# Swapping side chains in a minibinder for UPF0251 protein DRH17_11965

The target is the bacterial UPF0251 protein DRH17_11965.

Target sequence: MVRPQKSRLVKIDPQINYFKPRGVPMIDLEQVQLTVDELEALRLADFLGMSHEEAGKQMGVSRATFGRIIEQARKTVADALIHGKAISVDGGNYKRVDPTANRPFLCDHCQCRWEEPPGTGRPQKCPSCSHQEFHRVGEKG

Starting binder sequence: QYEILRRRERRAESMIRAYRRMLRFLERELRQLPPGSEEAQETEIWIIFVYALLRMAQRRLRRVRAAMQ

Structure prediction before any mutation:
Amino acid sequence: MVRPQKSRLVKIDPQINYFKPRGVPMIDLEQVQLTVDELEALRLADFLGMSHEEAGKQMGVSRATFGRIIEQARKTVADALIHGKAISVDGGNYKRVDPTANRPFLCDHCQCRWEEPPGTGRPQKCPSCSHQEFHRVGEKG
Amino acid sequence: QYEILRRRERRAESMIRAYRRMLRFLERELRQLPPGSEEAQETEIWIIFVYALLRMAQRRLRRVRAAMQ
Repeated sequence: MVRPQKSRLVKIDPQINYFKPRGVPMIDLEQVQLTVDELEALRLADFLGMSHEEAGKQMGVSRATFGRIIEQARKTVADALIHGKAISVDGGNYKRVDPTANRPFLCDHCQCRWEEPPGTGRPQKCPSCSHQEFHRVGEKG
Repeated sequence: QYEILRRRERRAESMIRAYRRMLRFLERELRQLPPGSEEAQETEIWIIFVYALLRMAQRRLRRVRAAMQ
């Protein structure tokens, strides 16, 4: 049994989830899947210009994990746009966050809970025990 | 050889120009749409996709130019 990964945090809320090139008949139209966390990665890194480290913090993943997400996302979009394929935005292991809400954290060492204002980055340490083993908790969905 | 790298450079420059033209078109279209409409959201996401291609082409151009040094 594969252990589920923690959900990636996303702010984007796409109500349109299918993107096709104009002028290509539906009968000839191939499609690719872009997951919702991959779309968020493109928004953070390529549209907003964030570093992989900063974008990873926004999504609650390591810099290395963000690098894998963005690399796959770029390949998928390039394939679709260059070859005239549709893009279906669907799936992925993610939780949507309110961009104006404070960000809740839970310490893995002492179980302390606290919040940080939006846009303040990852805290350096747990405010109660000073350990660096904590994670952002997702919203109920 | 060097001539292969110069061809890659010119291709990357051409792609960057094409993507910038597409972004200008999409941004003009977005301004004409009602804010919050489905059409506006669709256009905003297309803009994200084209930015991804633009950034890839810009990275490729930098790598080619570094290899030509």

All structures and binding effects here come from computational prediction, not laboratory measurement.

## 1. Y51M

For the Y51M variant, predicted affinity declines sharply from that of the parent, meaning the best design so far. Tyr51, on the binder's second helix, packs against the target's Phe47. Methionine replaces its flat ring with a flexible chain, and the variant has no reliable docked structure. Losing the aromatic contact may matter in this setting, but there are no new contacts to check that against.

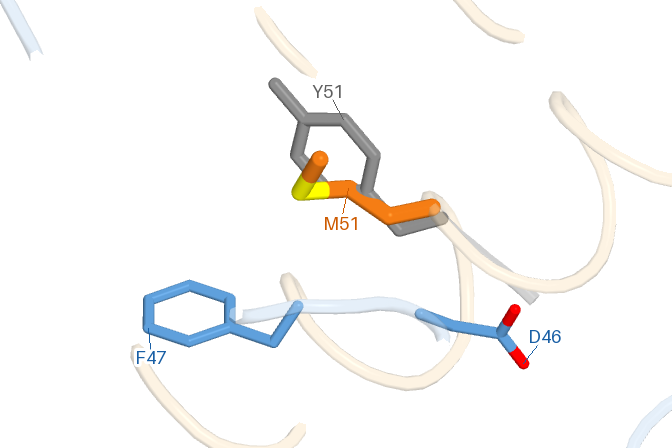
Y51M beside target Asp46 and Phe47, with the old side chain in gray, the new one in orange and target residues in blue. The close-ups each come from a single predicted structure, whose polar contacts are dashed; some don't hold up in repeat predictions, and the text doesn't count them.

## 2. F49E

Versus the parent, the F49E variant is predicted to be a far weaker binder. Binder Phe49, also on the second helix, sits among the target's Phe19, Leu34, Val77 and Ile87. With glutamate there, the binder cannot be placed with confidence. These neighbors are all hydrophobic, so a carboxylate would probably shed its water and find nothing to pair with.

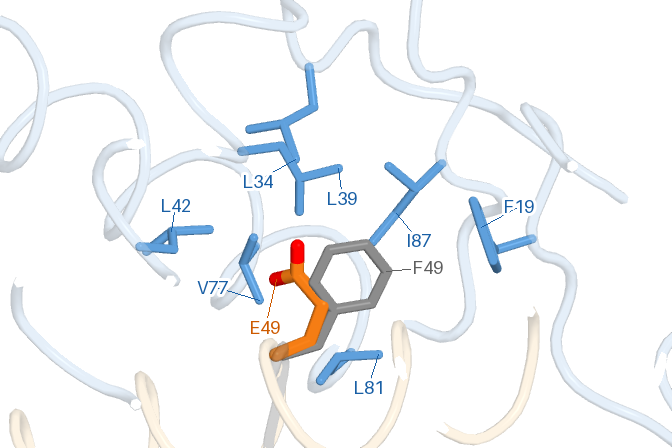
F49E laid onto the earlier design's pose, among target Phe19, Leu34, Leu39, Leu42, Val77, Leu81 and Ile87.

## 3. R55N

The R55N swap has a favorable predicted effect on binding. Arg55, on the second helix, lies against the target's Asp46 and hydrogen-bonds to its backbone. The shorter Asn55 keeps that bond and adds one to the Asp46 side chain, so a compact amide seems well matched to this spot. Elsewhere, binder Phe49 gains contact with target Leu42, while binder Arg59 loses its salt bridge to Asp46. R55N is carried forward.

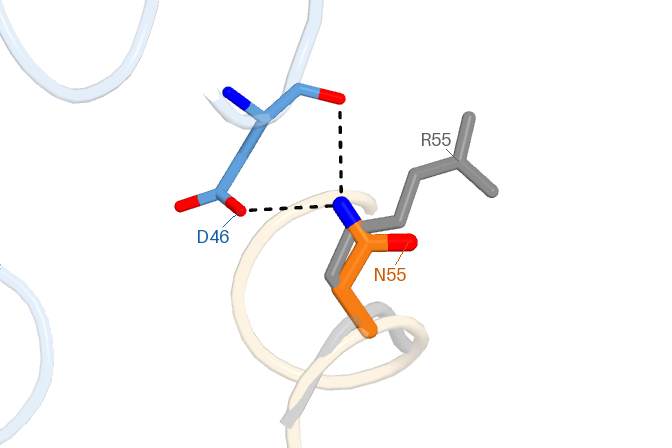
R55N next to target Asp46.

## 4. E29L and Q41R

Upon swapping in E29L and Q41R, the complex is expected to form less readily. Position 29, on the binder's first helix, has no lasting contact with the target as either glutamate or leucine. On the second helix, Gln41 rests against the target's loop residue Gln15, and Arg41 hydrogen-bonds to it instead. Binder Phe49 also loses contact with target Leu42. A new hydrogen bond thus need not mean a better design, though neither swap can be blamed individually. The parent stays.

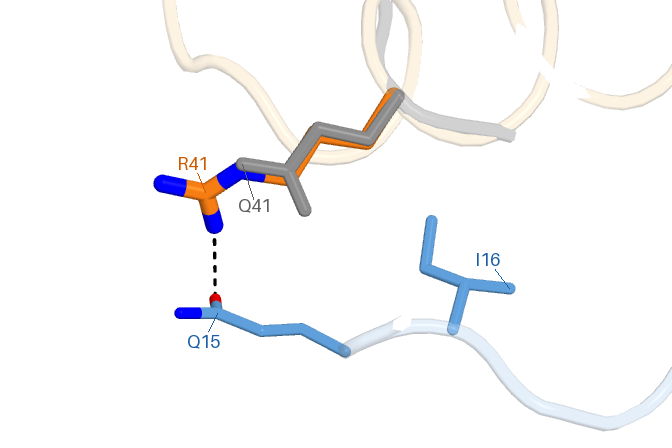
Q41R near target Gln15 and Ile16.

## 5. V64I

Following V64I, predicted binding is essentially unaltered. Position 64 lies near the end of the second helix, where neither valine nor isoleucine consistently reaches the target. An extra carbon away from the interface presumably has little to act on, and the parent keeps valine.

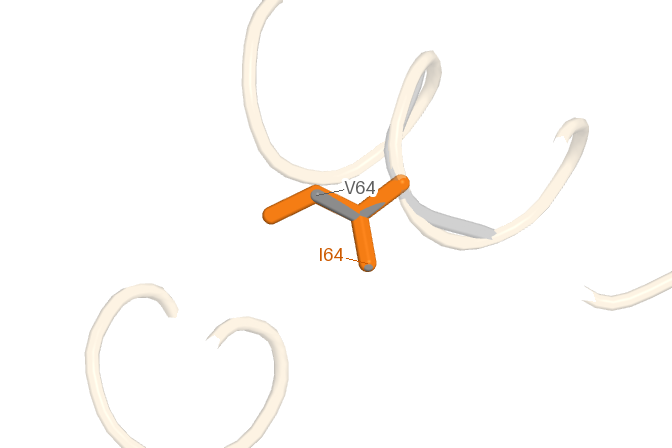
V64I with the old binder laid onto the new pose and no target residue close enough to draw.

## 6. L53A

For the L53A variant, predicted affinity improves. Leu53, on the second helix, packs against Ala78 and Leu81 of a target helix, whereas Ala53 only grazes Leu81. Binder Arg59 now lies against target Arg74. Less hydrophobic contact does not readily explain a gain, but leucine may have been a little too bulky to let the helices settle together. L53A joins R55N in the parent.

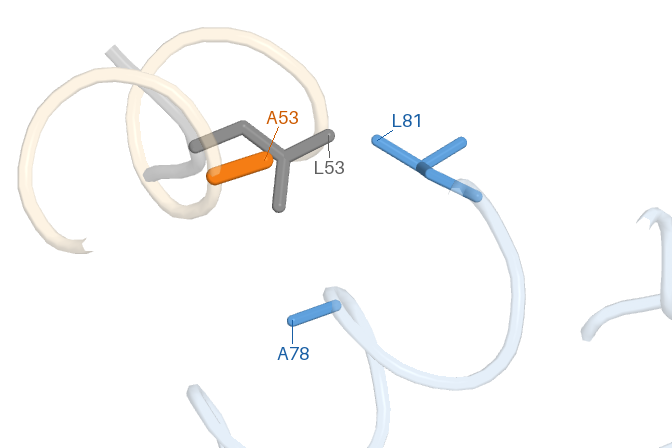
L53A facing target Ala78 and Leu81.

## 7. N55A

Compared with the parent, the N55A variant is probably the weaker binder. Alanine cannot make the hydrogen bond from Asn55 to the target's Asp46, and it touches target Arg74 instead.

Nearby packing shifts too. Binder Ala52 trades Asp46 for the target's Leu42 and Val77, and binder Tyr51 picks up Asp46. Binder Phe49 loses target Leu39, and binder Arg59 loses its packing on Arg74. Since asparagine outperforms both arginine and alanine, its bond to the Asp46 side chain probably counts for more than smallness alone. Asn55 stays.

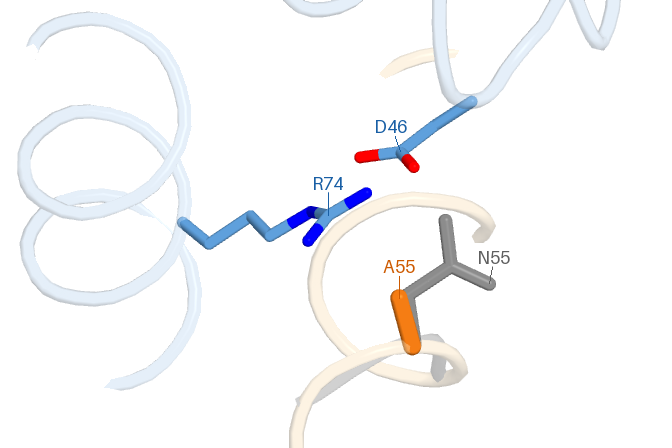
N55A near target Asp46 and Arg74, with the old binder laid onto the new pose.

## 8. I48V

The I48V swap has an unfavorable predicted effect on binding. Ile48, midway along the second helix, nestles against Leu42, Arg43 and Phe47 of a target helix. Valine has the same branching at the beta carbon but is one carbon shorter. It keeps Leu42 and Phe47 and no longer reaches Arg43, suggesting that it underfills the site. The parent retains isoleucine.

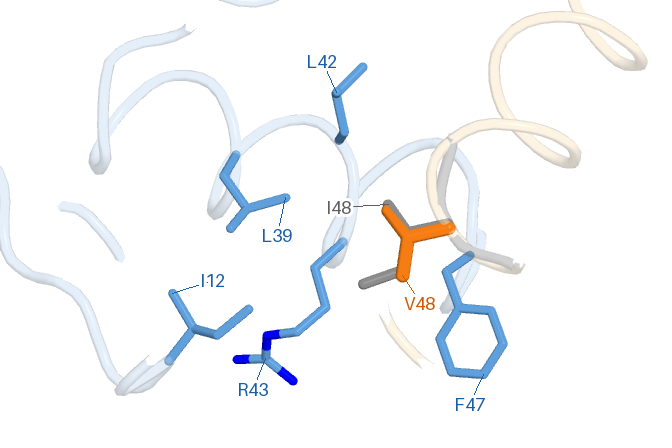
I48V among target Ile12, Leu39, Leu42, Arg43 and Phe47.

## 9. I48D

With I48D, the complex is expected to form far less readily. The packing of binder Ile48 on the target's Leu42, Arg43 and Phe47 gives way to no trustworthy arrangement at all. Arg43 might look like a partner for aspartate, but the site is largely nonpolar, and burying a charge there probably costs more than any pairing returns.

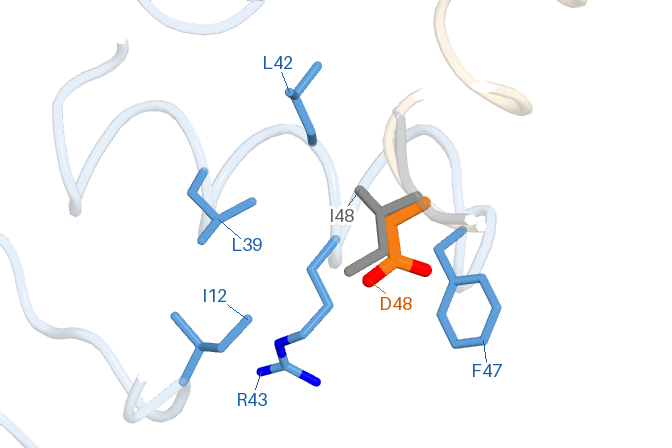
I48D laid onto the earlier design's pose, near target Ile12, Leu39, Leu42, Arg43 and Phe47.

## 10. I48M

Following I48M, predicted binding is greatly reduced. Like isoleucine, Met48 contacts the target's Arg43 and Phe47, but it reaches Leu39 in place of Leu42. Other contacts fall away: binder Ile45 leaves Leu39, binder Tyr51 leaves Phe47, and binder Gln41 loses its hydrogen bond to the backbone of target Asp13. The long, unbranched chain seems to unsettle its neighbors, so being hydrophobic is not enough here.

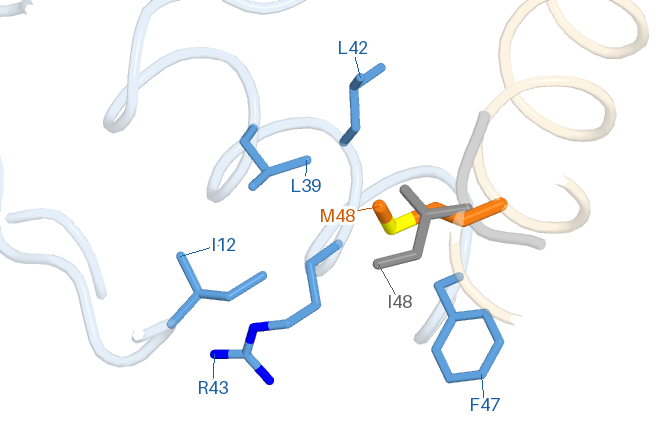
I48M with target Ile12, Leu39, Leu42, Arg43 and Phe47.

## 11. A52Q

For the A52Q variant, predicted affinity drops steeply. Binder Ala52, one helical turn beyond Ile48, sits against the target's Asp46. With glutamine, no dependable binding mode emerges. The likely reason is space: where a methyl group already touches the target, a longer polar chain may hold the surfaces apart.

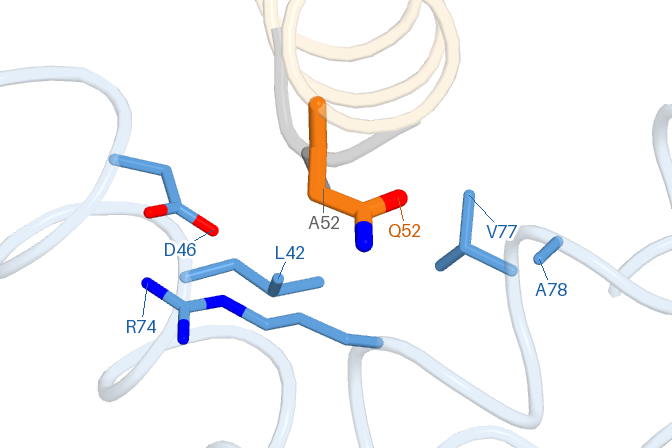
A52Q near target Leu42, Asp46, Arg74, Val77 and Ala78.

## 12. I48T and R59K

Versus the parent, the variant with I48T and R59K is predicted to be a much weaker binder. Thr48 keeps the target's Leu42 but loses Arg43 and Phe47. Farther along the helix, Arg59 lay against the like-charged target Arg74, whereas Lys59 only brushes target Glu71.

Binder Glu44, Tyr51 and Ala52 gain contacts with target Phe47, Asp46 and Arg74, respectively. Meanwhile, binder Tyr51 leaves Phe47, binder Trp46 leaves target Lys20, and binder Gln41 loses its hydrogen bond to the target's Ile16 backbone. A small, polar threonine is a plausible culprit given the other swaps at position 48, but R59K may contribute.

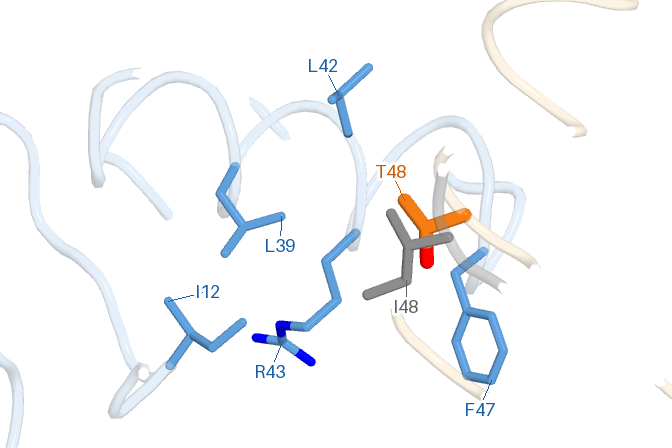
I48T beside target Ile12, Leu39, Leu42, Arg43 and Phe47.

## 13. F49Q

The F49Q swap has a strongly unfavorable predicted effect on binding. In the parent, binder Phe49 touches the target's Phe19, Leu34, Leu39, Leu42, Val77 and Ile87. The glutamine variant finds no convincing position on the target. Because this neutral amide fares badly just as glutamate did, the trouble probably goes beyond charge to the loss of a large nonpolar ring.

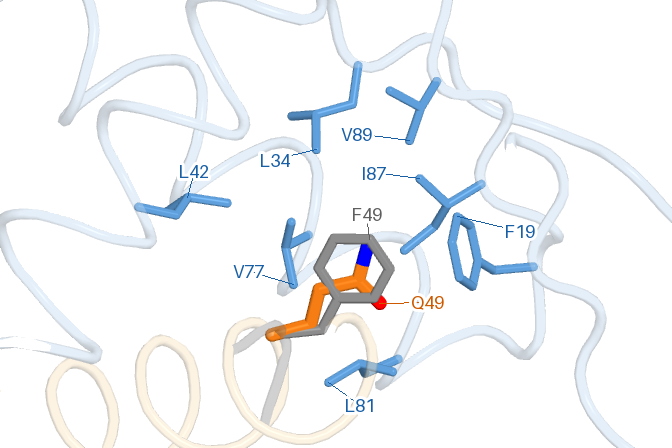
F49Q laid onto the earlier design's pose, among target Phe19, Leu34, Leu42, Val77, Leu81, Ile87 and Val89.

## 14. I48L

Upon swapping in I48L, the complex is expected to form much less readily. Binder Ile48 fits against the target's Leu42, Arg43 and Phe47, yet its isomer leaves the docking uncertain. Leucine has the same size and similar hydrophobicity but branches one carbon farther from the backbone. That points to shape as the requirement, and may be why beta-branched valine suffers less than leucine or methionine.

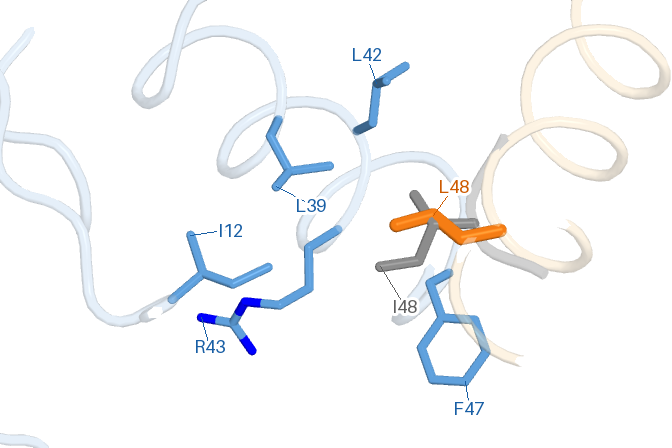
I48L near target Ile12, Leu39, Leu42, Arg43 and Phe47.

## 15. I45N

Following I45N, predicted binding is severely reduced. Binder Ile45, one turn before Phe49, packs between the target's loop residue Phe19 and its helix residue Leu39. With asparagine, no well-defined complex is predicted. Neither neighboring side chain can hydrogen-bond to an amide, so the swap probably gives up hydrophobic packing for nothing in return.

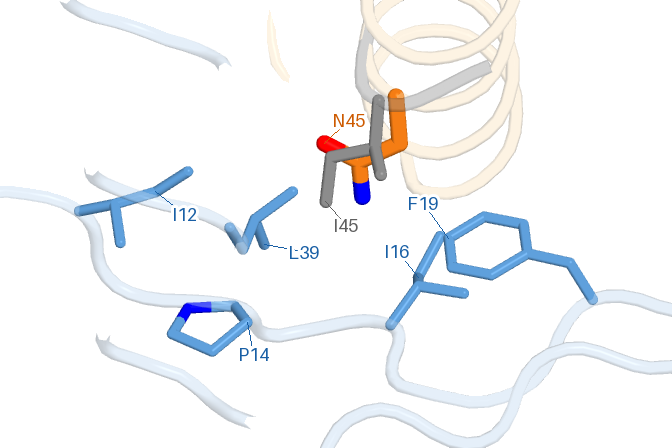
I45N among target Ile12, Pro14, Ile16, Phe19 and Leu39.

## 16. F25D and Y51M

For the variant with F25D and Y51M, predicted affinity improves. Phe25, on the binder's first helix, only skims the target's Arg22, and Asp25 makes no persistent target contact. Met51 packs on target Phe47 as tyrosine did. Elsewhere, binder Glu29 forms a salt bridge with Arg22, binder Asn55 regains its hydrogen bond to the target's Asp46 backbone, and binder Arg59 stops packing on target Arg74.

Replacing a ring with an acid may help Arg22 meet Glu29, but neither swap is isolated in this parent. Y51M alone was very damaging in the starting design, which also lacked R55N and L53A, so its effect appears to depend on the surrounding sequence. Both swaps are carried forward.

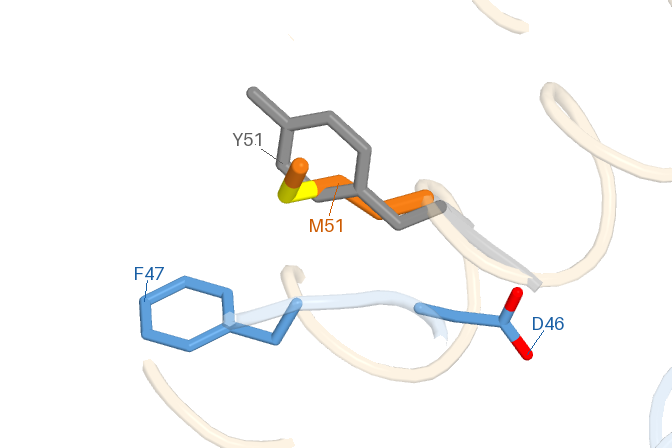
Y51M alongside target Asp46 and Phe47.

## 17. F49V

Against the parent, the F49V variant is predicted to be a far weaker binder. Val49 keeps the target's Val77 and Ile87 and picks up Leu81, but loses the ring's contacts with Phe19, Leu34, Leu39 and Leu42. Valine is suitably nonpolar but seems too small to span this pocket. Phe49 stays.

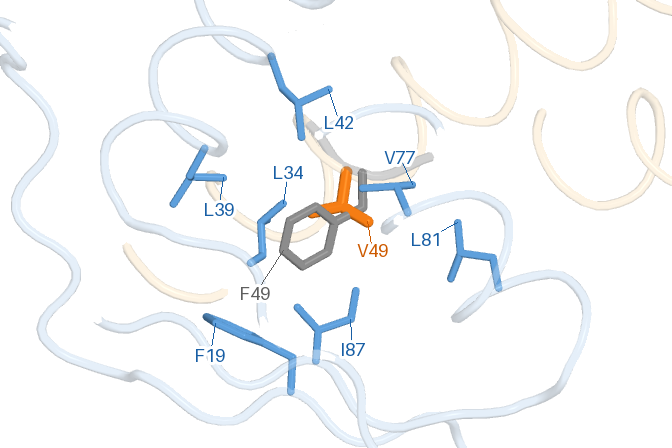
F49V among target Phe19, Leu34, Leu39, Leu42, Val77, Leu81 and Ile87.

## What this target wants from a binder

The best design comes from variant 16. It carries F25D, Y51M, L53A and R55N, and is predicted to bind far better than the starting design, with a confidently modelled interface.

Final binder sequence: QYEILRRRERRAESMIRAYRRMLRDLERELRQLPPGSEEAQETEIWIIFVMAALNMAQRRLRRVRAAMQ

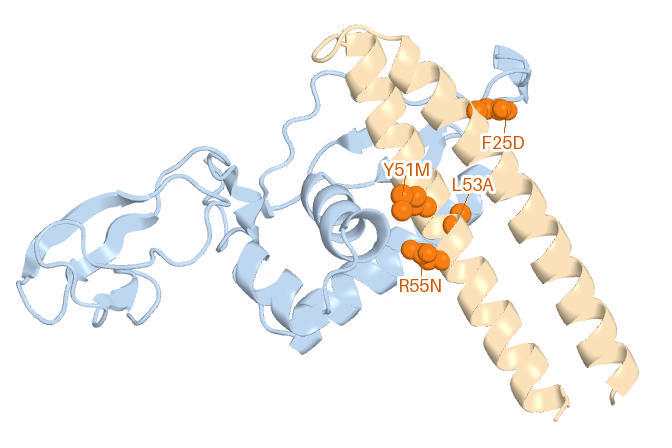
The final complex, with the target in pale blue, the binder in pale orange and side chains that differ from the start as orange spheres.

The predictions favor a hydrophobic stripe along the binder's second helix. Position 49 wants a large nonpolar side chain, best supplied here by phenylalanine, for the pocket formed by the target's Phe19, Leu34, Leu39, Leu42, Val77 and Ile87. Position 48 wants the particular shape of isoleucine against target Leu42, Arg43 and Phe47. Position 45 favors a hydrophobic residue against target Phe19 and Leu39.

Farther along, the predictions favor small alanines at binder positions 52 and 53, and asparagine at 55 to hydrogen-bond with target Asp46. At the edge, the best design pairs binder Glu29 with target Arg22 and rests binder Met51 on target Phe47, though their individual worth is unresolved. Binder Trp46 and Met56 add packing but were never swapped.

The changes to avoid, as modelled, are polar or charged residues at binder positions 45, 48 and 49, extra bulk at 52 and 53, and hydrophobic substitutes of the wrong size or branching at 48 and 49.